# Substitutions in a minibinder against an SRPBCC family protein

The target is an SRPBCC family protein from Actinomycetota.

Target sequence: MPKGVTGPDASWNVWPLRILDGCREPLVDGAADLRGVWECYEGPMKGHVERTEQAGNRITITTGGLVHDMFCDGTLENGVNDTAGIGGRKIRVAARWNKGVHKLRPWNTVVAVTRRLDPESSDMIWRYGRRINRLRRLTEPPFDHPATRTAAEAAGTLPD

Starting binder, the first baseline: SIEEIVLILLPAIMALAMAKNPKIREALQKAINYVIDAIENGRYDREATIKEVFKIARENPYYEEIKKQLKKFGL

Structure prediction before any mutation:
């Protein structure tokens, strides 16, 4: 089950279908390969589970109740804007790759969030403000992974 | 500065991310909207913005938990 720490609730009991399934564009220069299902095992977001898909300069990060789908072209319009407050306001966040680091800039100001691979461990290092989270890759992303199985599959029941 | 206000937003978003209680989520969403409004209207007073975020939290019956989460994430 995705365990989102962002979004209004974590009501999903299964992963949604992959958005970029079938997309073949090679990752752009300067992108790291963050594709997979990741579990945060250290840091304030411990227990968070997310799935990352990538093609070209597009990256999709899926967790419980939330899909961040963005083009990493440095513009606000193609960035992340799916967090809404009461009254429908959105946080507009530009996304860009720089030397293997995925960078998010709210209103194109500071680099507030980064994701990158640790070259020694192959963990993902997720920085959110001044807080550091470490994520381990669980699997290449199949739907039948224990963390991603449907409710029916998790029950193991039919026809038994 | 706008940067200072953006940095207030991050703890609120992190706290919202961890919150499962709908009433806690509602208060954090109100606080996030206030900070977004401050950014979009050029109100870059860090202390006043933090004060209002905690005022919104105090109006919620789960204030102590909201305060704990905001401080956990750096506010």
């Amino acid at each position: 089950m995705p365990k989102g720490v962002t979004g209004p609730d974590a009501s999903w009991n299964v992963w949604p279908l992959r958005i970029l399934d079938g997309c073949r564009e090679p990752l752009v220069d300067g992108a790291a390969d963050l594709r997979g299902v990741w579990e945060c095992y250290e840091g304030p977001m411990k227990g968070h589970v997310e799935r990352t898909e990538q093609a070209g300069n597009r990256i999709t990060i899926t967790t419980g109740g939330l899909v961040h789908d963005m083009f990493c072209d440095g513009t606000l319009e193609n960035g992340v804007n799916d967090t809404a407050g009461i009254g429908g306001r959105k946080i507009r966040v530009a996304a860009r790759w720089n030397k293997g680091v995925h960078k998010l800039r709210p209103w194109n100001t500071v680099v507030a969030v980064t994701r990158r691979l640790d070259p020694e461990s192959s963990d993902m290092i997720w920085r959110y403000g001044r807080r550091i989270n470490r994520l381990r890759r669980l699997t290449e992303p199949p739907f039948d992974h224990p963390a991603t199985r449907t409710a029916a599959e998790a029950a193991g029941t039919l026809p038994d | 500065s706008i940067e200072e206000i953006v940095l207030i937003l991050l703890p609120a978003i992190m706290a919202l991310a961890m919150a499962k209680n709908p009433k806690i989520r509602e208060a954090l969403q109100k606080a996030i909207n206030y900070v977004i409004d401050a950014i979009e209207n050029g109100r870059y007073d860090r202390e006043a913005t933090i004060k209002e975020v905690f005022k919104i939290a105090r109006e919620n019956p789960y204030y102590e938990e909201i305060k704990k989460q905001l401080k956990k994430f750096g506010l």

All structures and outcomes here are computed predictions, not measurements.

## V6W + K72A

With V6W + K72A present, the binder's hold on the target is predicted to loosen greatly. In the baseline, V6 on helix 1 rests against target P106, while K72 on helix 4 grazes target P44 and R131. The candidate cannot be placed reliably. Tryptophan may be too bulky for position 6, although the two effects cannot be separated.

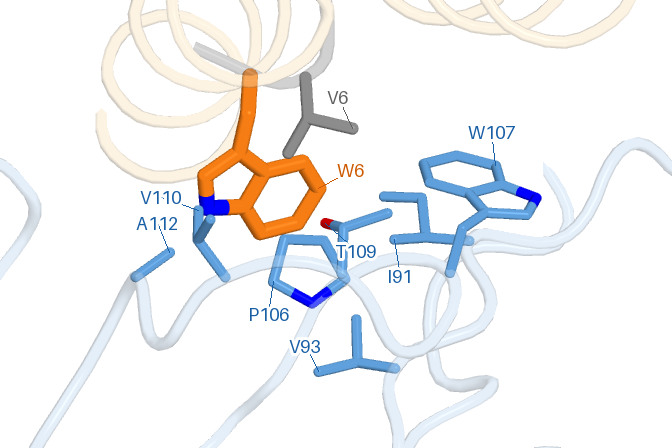
V6W is shown with the old side chain gray, the new one orange, and target residues including P106, W107 and T109 blue. Throughout, dashed lines are the polar contacts of just the one model drawn; some don't hold up in repeat predictions, and the text doesn't count them.

## V6I + K72V

For the V6I + K72V candidate, binding is expected to increase relative to the baseline. I6 keeps the contact with target P106, and V72 settles against target P44. Elsewhere, binder Q29 gains a hydrogen bond to the backbone of target I86, and the backbone of binder K71 gains one to target R131, though binder I13 leaves target Y128. Modest hydrophobic side chains plausibly suit the two proline rings. Both substitutions enter the baseline.

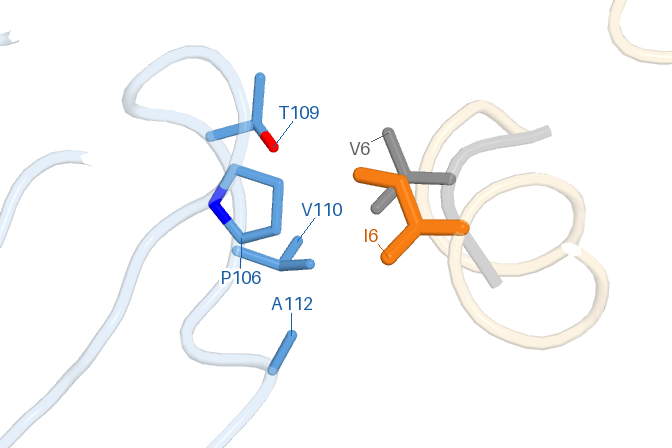
V6I is shown beside target P106, T109, V110 and A112.

## L10K + G74D

For L10K + G74D, the model expects binding to fall sharply. L10 on helix 1 lies against target A112 and Y128, and its backbone hydrogen-bonds to Y128. Binder G74, in a loop, only brushes target R131. No dependable complex emerges, perhaps because lysine brings a charge into a nonpolar contact or because aspartate restricts the loop.

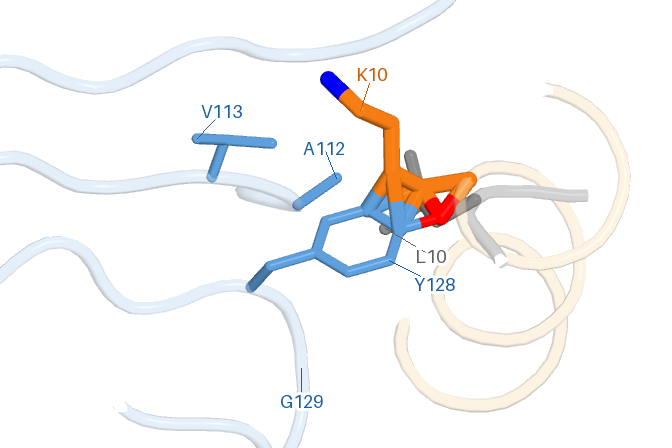
L10K is shown with target A112, V113, Y128 and G129.

## I6N + L7E

The predicted outcome of I6N + L7E is a loss of engagement. The binder shifts, and N6 replaces isoleucine's packing against target P106 with hydrogen bonds to the P106 backbone and to T109. Both new residues meet target V111, whereas L7 only skims target G129 and R130. Other packing appears along helix 1, but the backbones of binder L10 and K71 lose their hydrogen bonds. The new polar contacts may not repay the cost of shedding water.

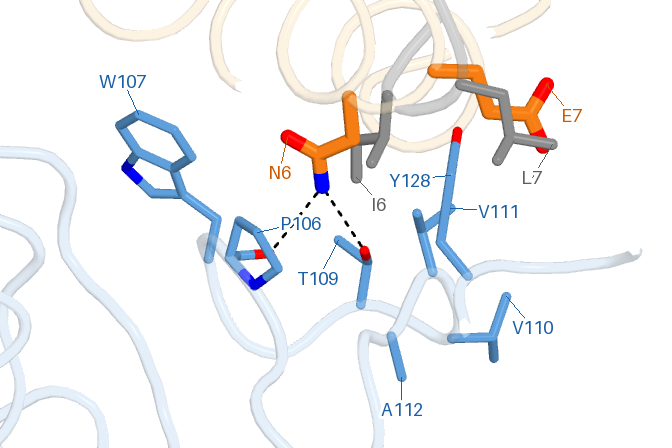
I6N + L7E is shown near target P106, T109 and V111.

## N33Q + G74Q

When N33Q + G74Q is present, the modelled hold becomes much looser. N33 on helix 2 leans on target R89, and binder G74 lies at the fringe, near target R131. The candidate has no trustworthy placement. Glutamine keeps asparagine's amide but extends it by one carbon, which may spoil the fit; losing the loop glycine could also matter.

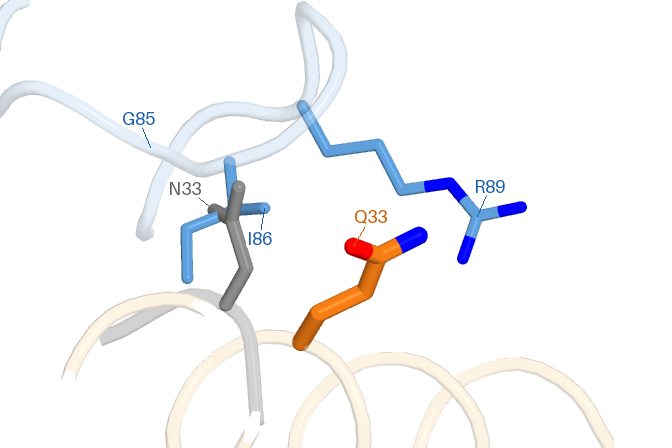
N33Q is shown beside target G85, I86 and R89.

## V72D + G74H

Once V72D + G74H is introduced, binding is expected to drop far below the baseline. Aspartate replaces the valine that covers target P44, histidine replaces the glycine near target R131, and the binder's position becomes uncertain. All three candidates that replace G74 fare badly, which suggests that the loop needs glycine's flexibility, though each carries a second substitution.

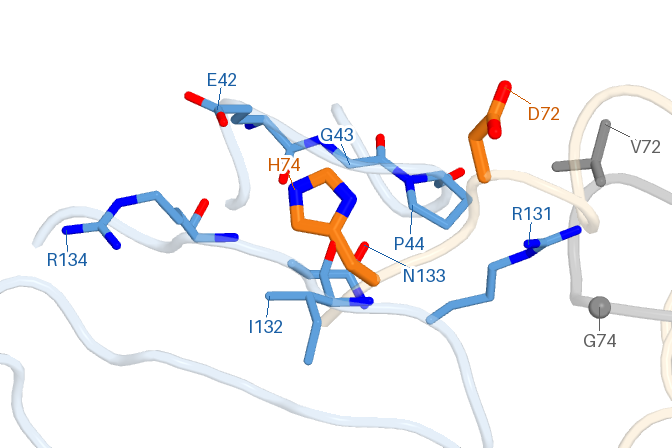
V72D + G74H is overlaid on the baseline pose near target P44, R131 and R134.

## M14A + A17M

For M14A + A17M, the model expects binding to rise. On helix 1, A17 scarcely reaches target L66, whereas M17 nestles among target M45, H48, T63, L66, W126 and Y128. Binder A14 gives up methionine's contact with W126 but still meets M45 and Y128. The binder shifts, losing the hydrogen bonds to target I86 and R131.

Moving the long, flexible side chain about one helical turn appears to fill a largely hydrophobic pocket, with alanine perhaps making room. The pair is carried forward into the baseline.

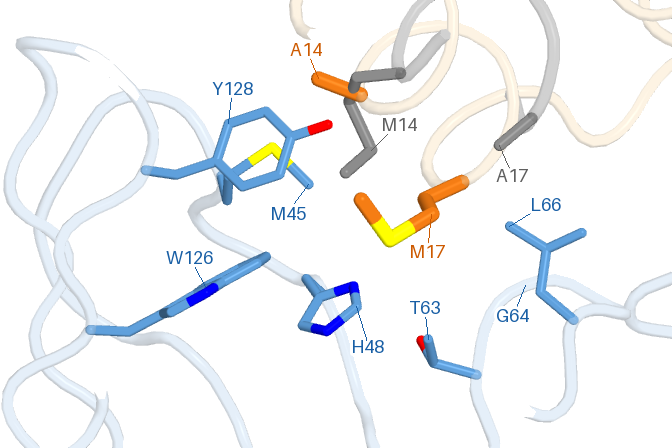
M14A + A17M is shown among target M45, H48, T63, L66, W126 and Y128.

## R25M + N33Q

The computed outcome of R25M + N33Q is a large loss of engagement. On helix 2, R25 lightly touches target A10, G64 and G65, and N33 lies against target R89. The candidate yields no reliable contacts to compare. N33Q again accompanies a steep decline, although removing an arginine at the rim may contribute.

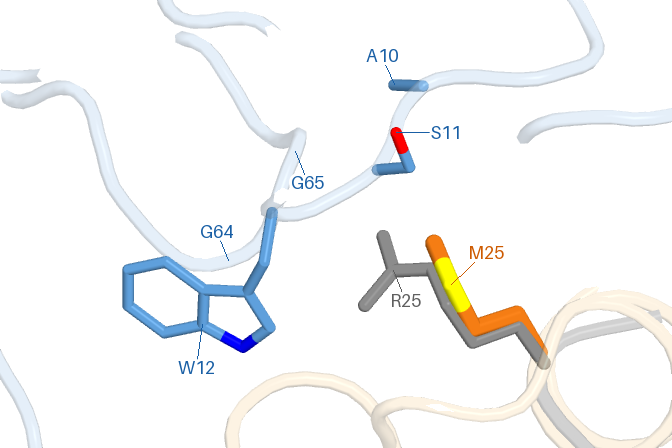
R25M is overlaid on the baseline pose near target A10, G64 and G65.

## L10F + E26W

With L10F + E26W in place, the hold is predicted to weaken greatly. F10 spreads across target P106, V111, A112, V113, Y128 and G129 but lacks leucine's backbone hydrogen bond to Y128. On helix 2, E26 rests on target I86, while W26 finds no lasting partner. The binder shifts, and its A14, Q29 and E40 each lose packing. The larger ring at position 10 may gain local contacts at the expense of the overall fit.

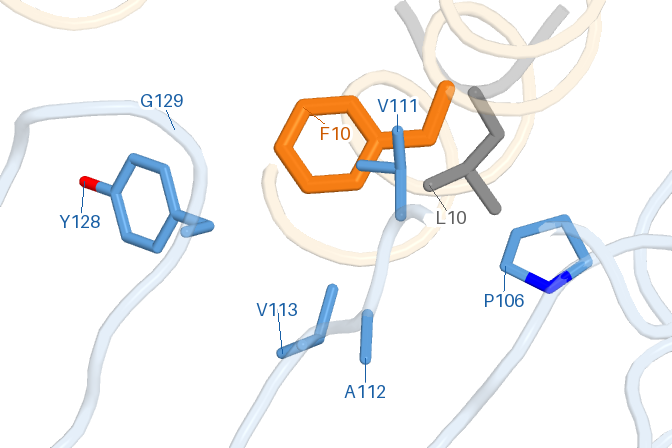
L10F is shown near target P106, A112 and Y128, with the old binder overlaid on the new pose.

## Q29N + V72E

For the Q29N + V72E candidate, binding is expected to stay about level with the baseline, which is retained. On helix 2, the shorter N29 loses glutamine's hydrogen bond to the backbone of target G85. Binder V72 only grazes target R131 in this baseline, and E72 forms a backbone hydrogen bond to it. The effects may cancel, or both may be small.

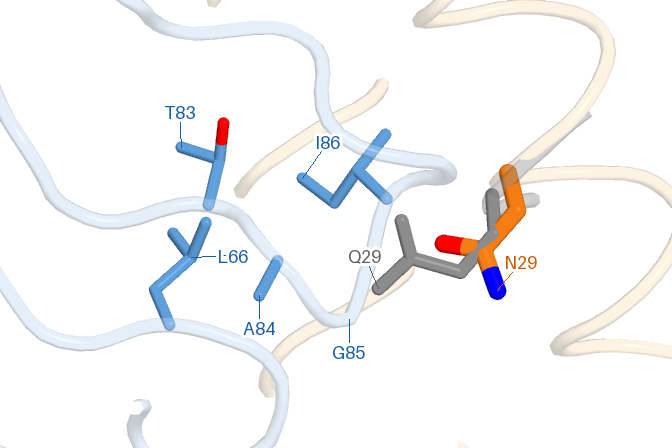
Q29N is shown beside target A84, G85 and I86.

## K20H + Q29K

For K20H + Q29K, the model expects binding to fall steeply. Binder K20 sits in a loop without a stable target contact, while Q29 hydrogen-bonds to the backbone of target G85. No convincing bound arrangement is found. A long, charged lysine may suit this target loop less well than either neutral amide.

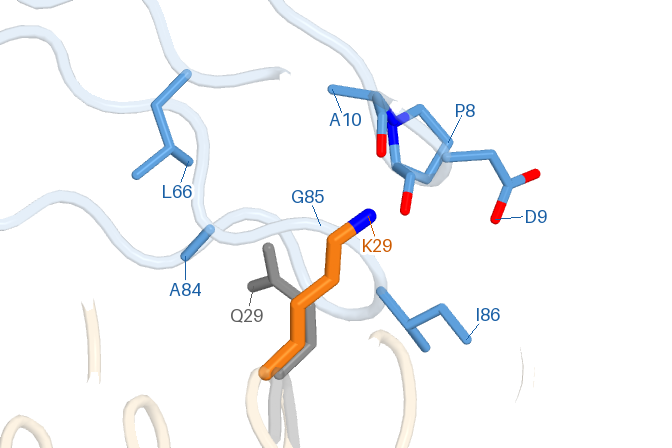
Q29K is overlaid on the baseline pose near target A84, G85 and I86.

## L9V + M17I

The predicted result of L9V + M17I is a severe loss of engagement. L9 on helix 1 presses against target W107, and M17 occupies the pocket around target L66 and W126. The candidate cannot be positioned with confidence. Both replacements are hydrophobic, but they are shorter and branch near the backbone, so they may fail to reach the same surfaces.

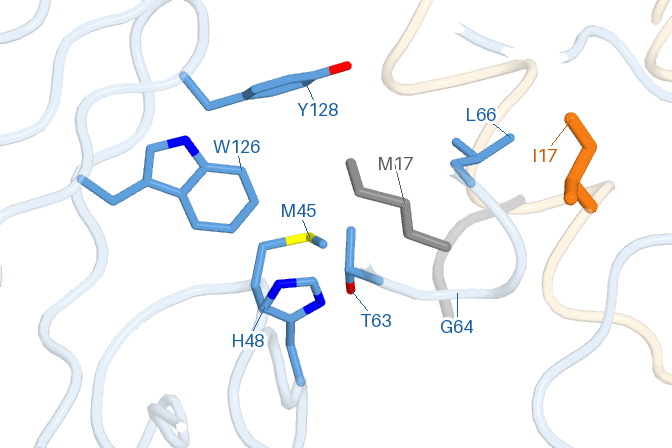
M17I is overlaid on the baseline pose among target M45, H48, L66 and W126.

## I6F + L10M

Given I6F + L10M, the binder's hold is predicted to loosen. F6 stays on target P106 but trades T109 for W107. M10 keeps its packing and backbone hydrogen bond with target Y128 and adds A112 and G129, while binder I13 loses target I91. Extra bulk or length here may disturb the seating of helix 1.

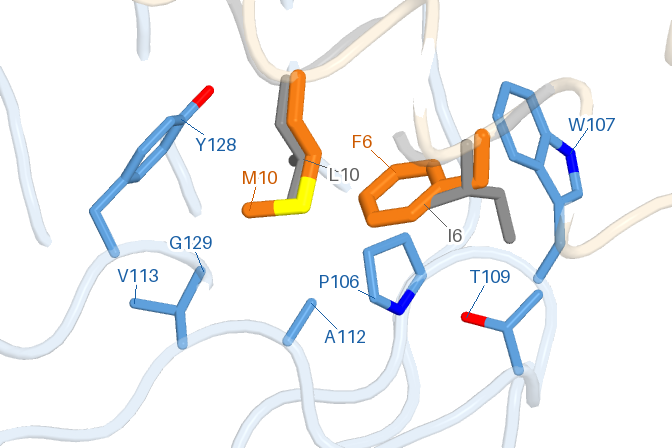
I6F + L10M is shown with target P106, W107, A112 and Y128.

## R25F + N33Q

Once R25F + N33Q is introduced, binding is expected to decrease greatly from the baseline. Phenylalanine replaces the arginine near target A10, glutamine lengthens the residue against target R89, and no reliable complex results. Every candidate containing N33Q does poorly, making it a likely contributor, though it is never tested alone.

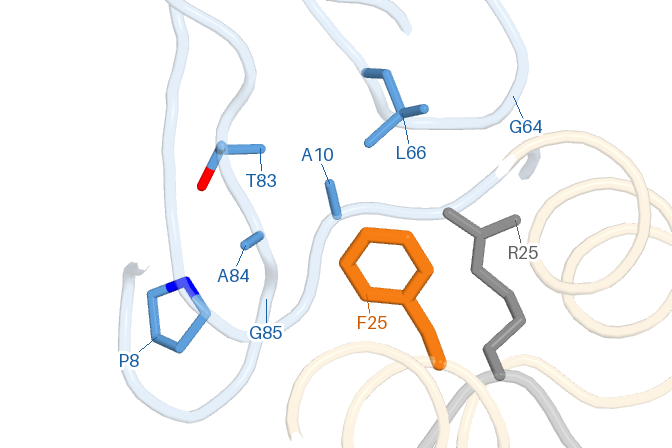
R25F is overlaid on the baseline pose near target A10, G64 and L66.

## I39V + E40H

For I39V + E40H, the model expects a large fall in binding. Both original helix 2 residues lie against target W107, and E40 also hydrogen-bonds to it. The candidate's placement is unresolved. Valine offers the indole ring less surface, and histidine may not reproduce glutamate's hydrogen bond.

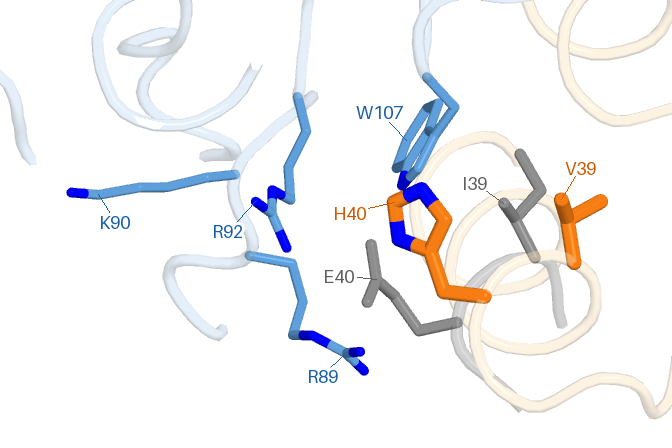
I39V + E40H is overlaid on the baseline pose beside target R89 and W107.

## A19S + I36M

The modelled outcome of A19S + I36M is a major loss of engagement. Binder position 19, in a loop, has no persistent target contact before or after. I36 on helix 2 spans target R89, I91 and W107, but M36 keeps only the last two. The binder shifts, and its E40 stops packing against W107. Isoleucine's compact, branched shape may fit this junction better.

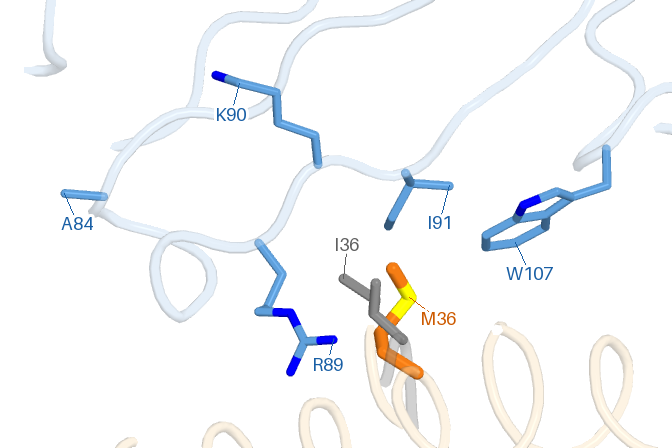
I36M is shown among target R89, I91 and W107.

## E3K + K20T

With E3K + K20T present, the predicted hold is far looser. E3 on helix 1 rests on target V110, while binder K20 has no regular partner, and the candidate gives no dependable structure. The contacts do not explain so large a decline, since neither original residue forms a salt bridge with the target.

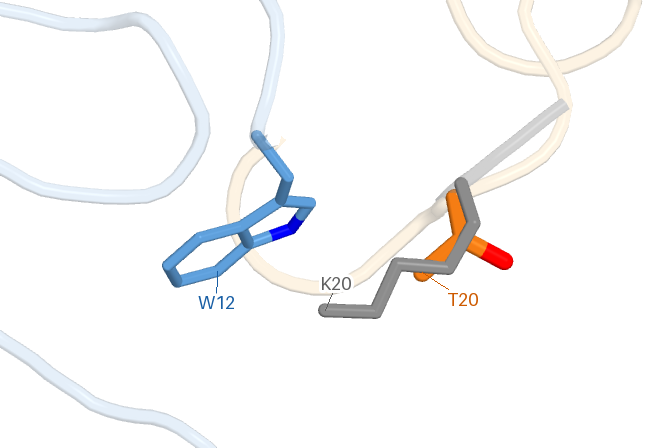
K20T is overlaid on the baseline pose near target W12.

## L7Q + I13Q

For the L7Q + I13Q candidate, binding is expected to remain about level, and the baseline stands. On helix 1, Q7 brushes target V111 and G129 where leucine has no stable contact, and Q13 preserves isoleucine's contact with target I91. Binder L10 and R25 gain packing and Q29 gains a hydrogen bond, while A14, M17 and E40 lose some packing. These changes seem to balance.

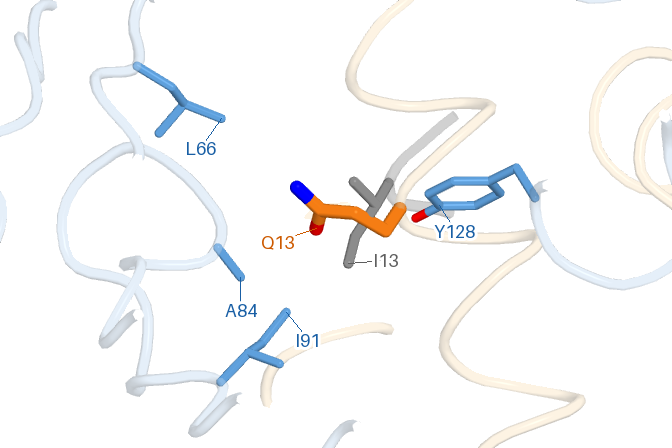
I13Q is shown with target L66, A84, I91 and Y128.

## L10P + Q29K

For L10P + Q29K, the model expects binding to fall sharply. P10 touches target Y128 and G129, and K29 touches target G85 and I86, but both positions lose their hydrogen bonds. Binder M17 also loses its packing with target W126, as does binder E40 with target W107. Proline probably distorts helix 1, and lysine at position 29 may add to the cost.

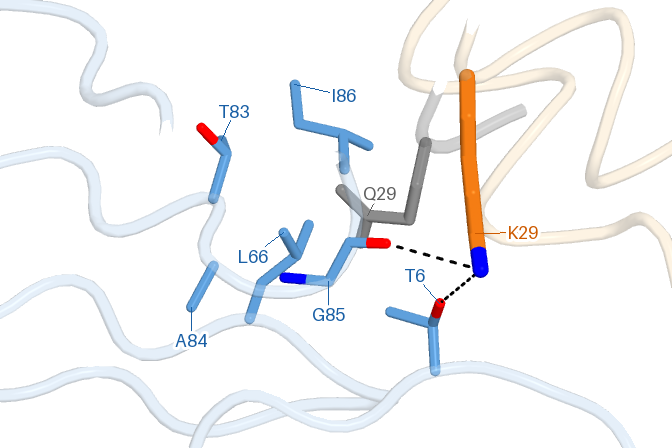
Q29K is shown beside target A84, G85 and I86.

## V6I + M14A + A17M + K72V

The best design overall combines V6I + K72V with M14A + A17M. It is predicted to bind far better than the start, and its interface is modelled with confidence.

Final sequence: SIEEIILILLPAIAALMMAKNPKIREALQKAINYVIDAIENGRYDREATIKEVFKIARENPYYEEIKKQLKVFGL

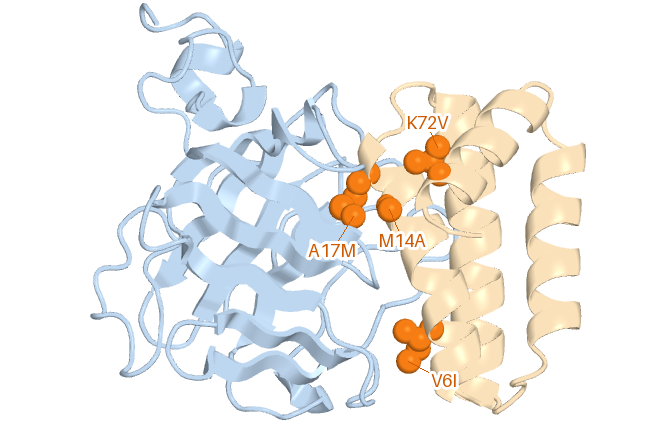
The whole final complex is shown with the target pale blue, the binder pale orange, and the side chains that differ from the start as orange spheres.

## What the target wants from a binder

Because the substitutions come in pairs, preferences at single positions are inferences. On binder helix 1, the predictions favor a flexible methionine at 17 in the target pocket around M45, L66, W126 and Y128, together with a small alanine at 14. They also favor medium aliphatic side chains: I6 against target P106, L9 against W107 and L10 against Y128.

On helix 2, they favor branched I36 and I39 and hydrogen-bonding E40 around target W107, asparagine at 33 beside target R89, and a neutral amide at 29 near target G85. Binder D37 forms a salt bridge with R89 but is never varied. Binder positions 7, 13 and 72 appear to tolerate some polar replacements.

The predictions disfavor candidates with aromatic residues at binder positions 6 or 10, lysine or proline at 10, lysine at 29, glutamine at 33, shortened side chains at 9 and 17, or a replacement for G74. Added contacts appear to help only when both helices remain well seated.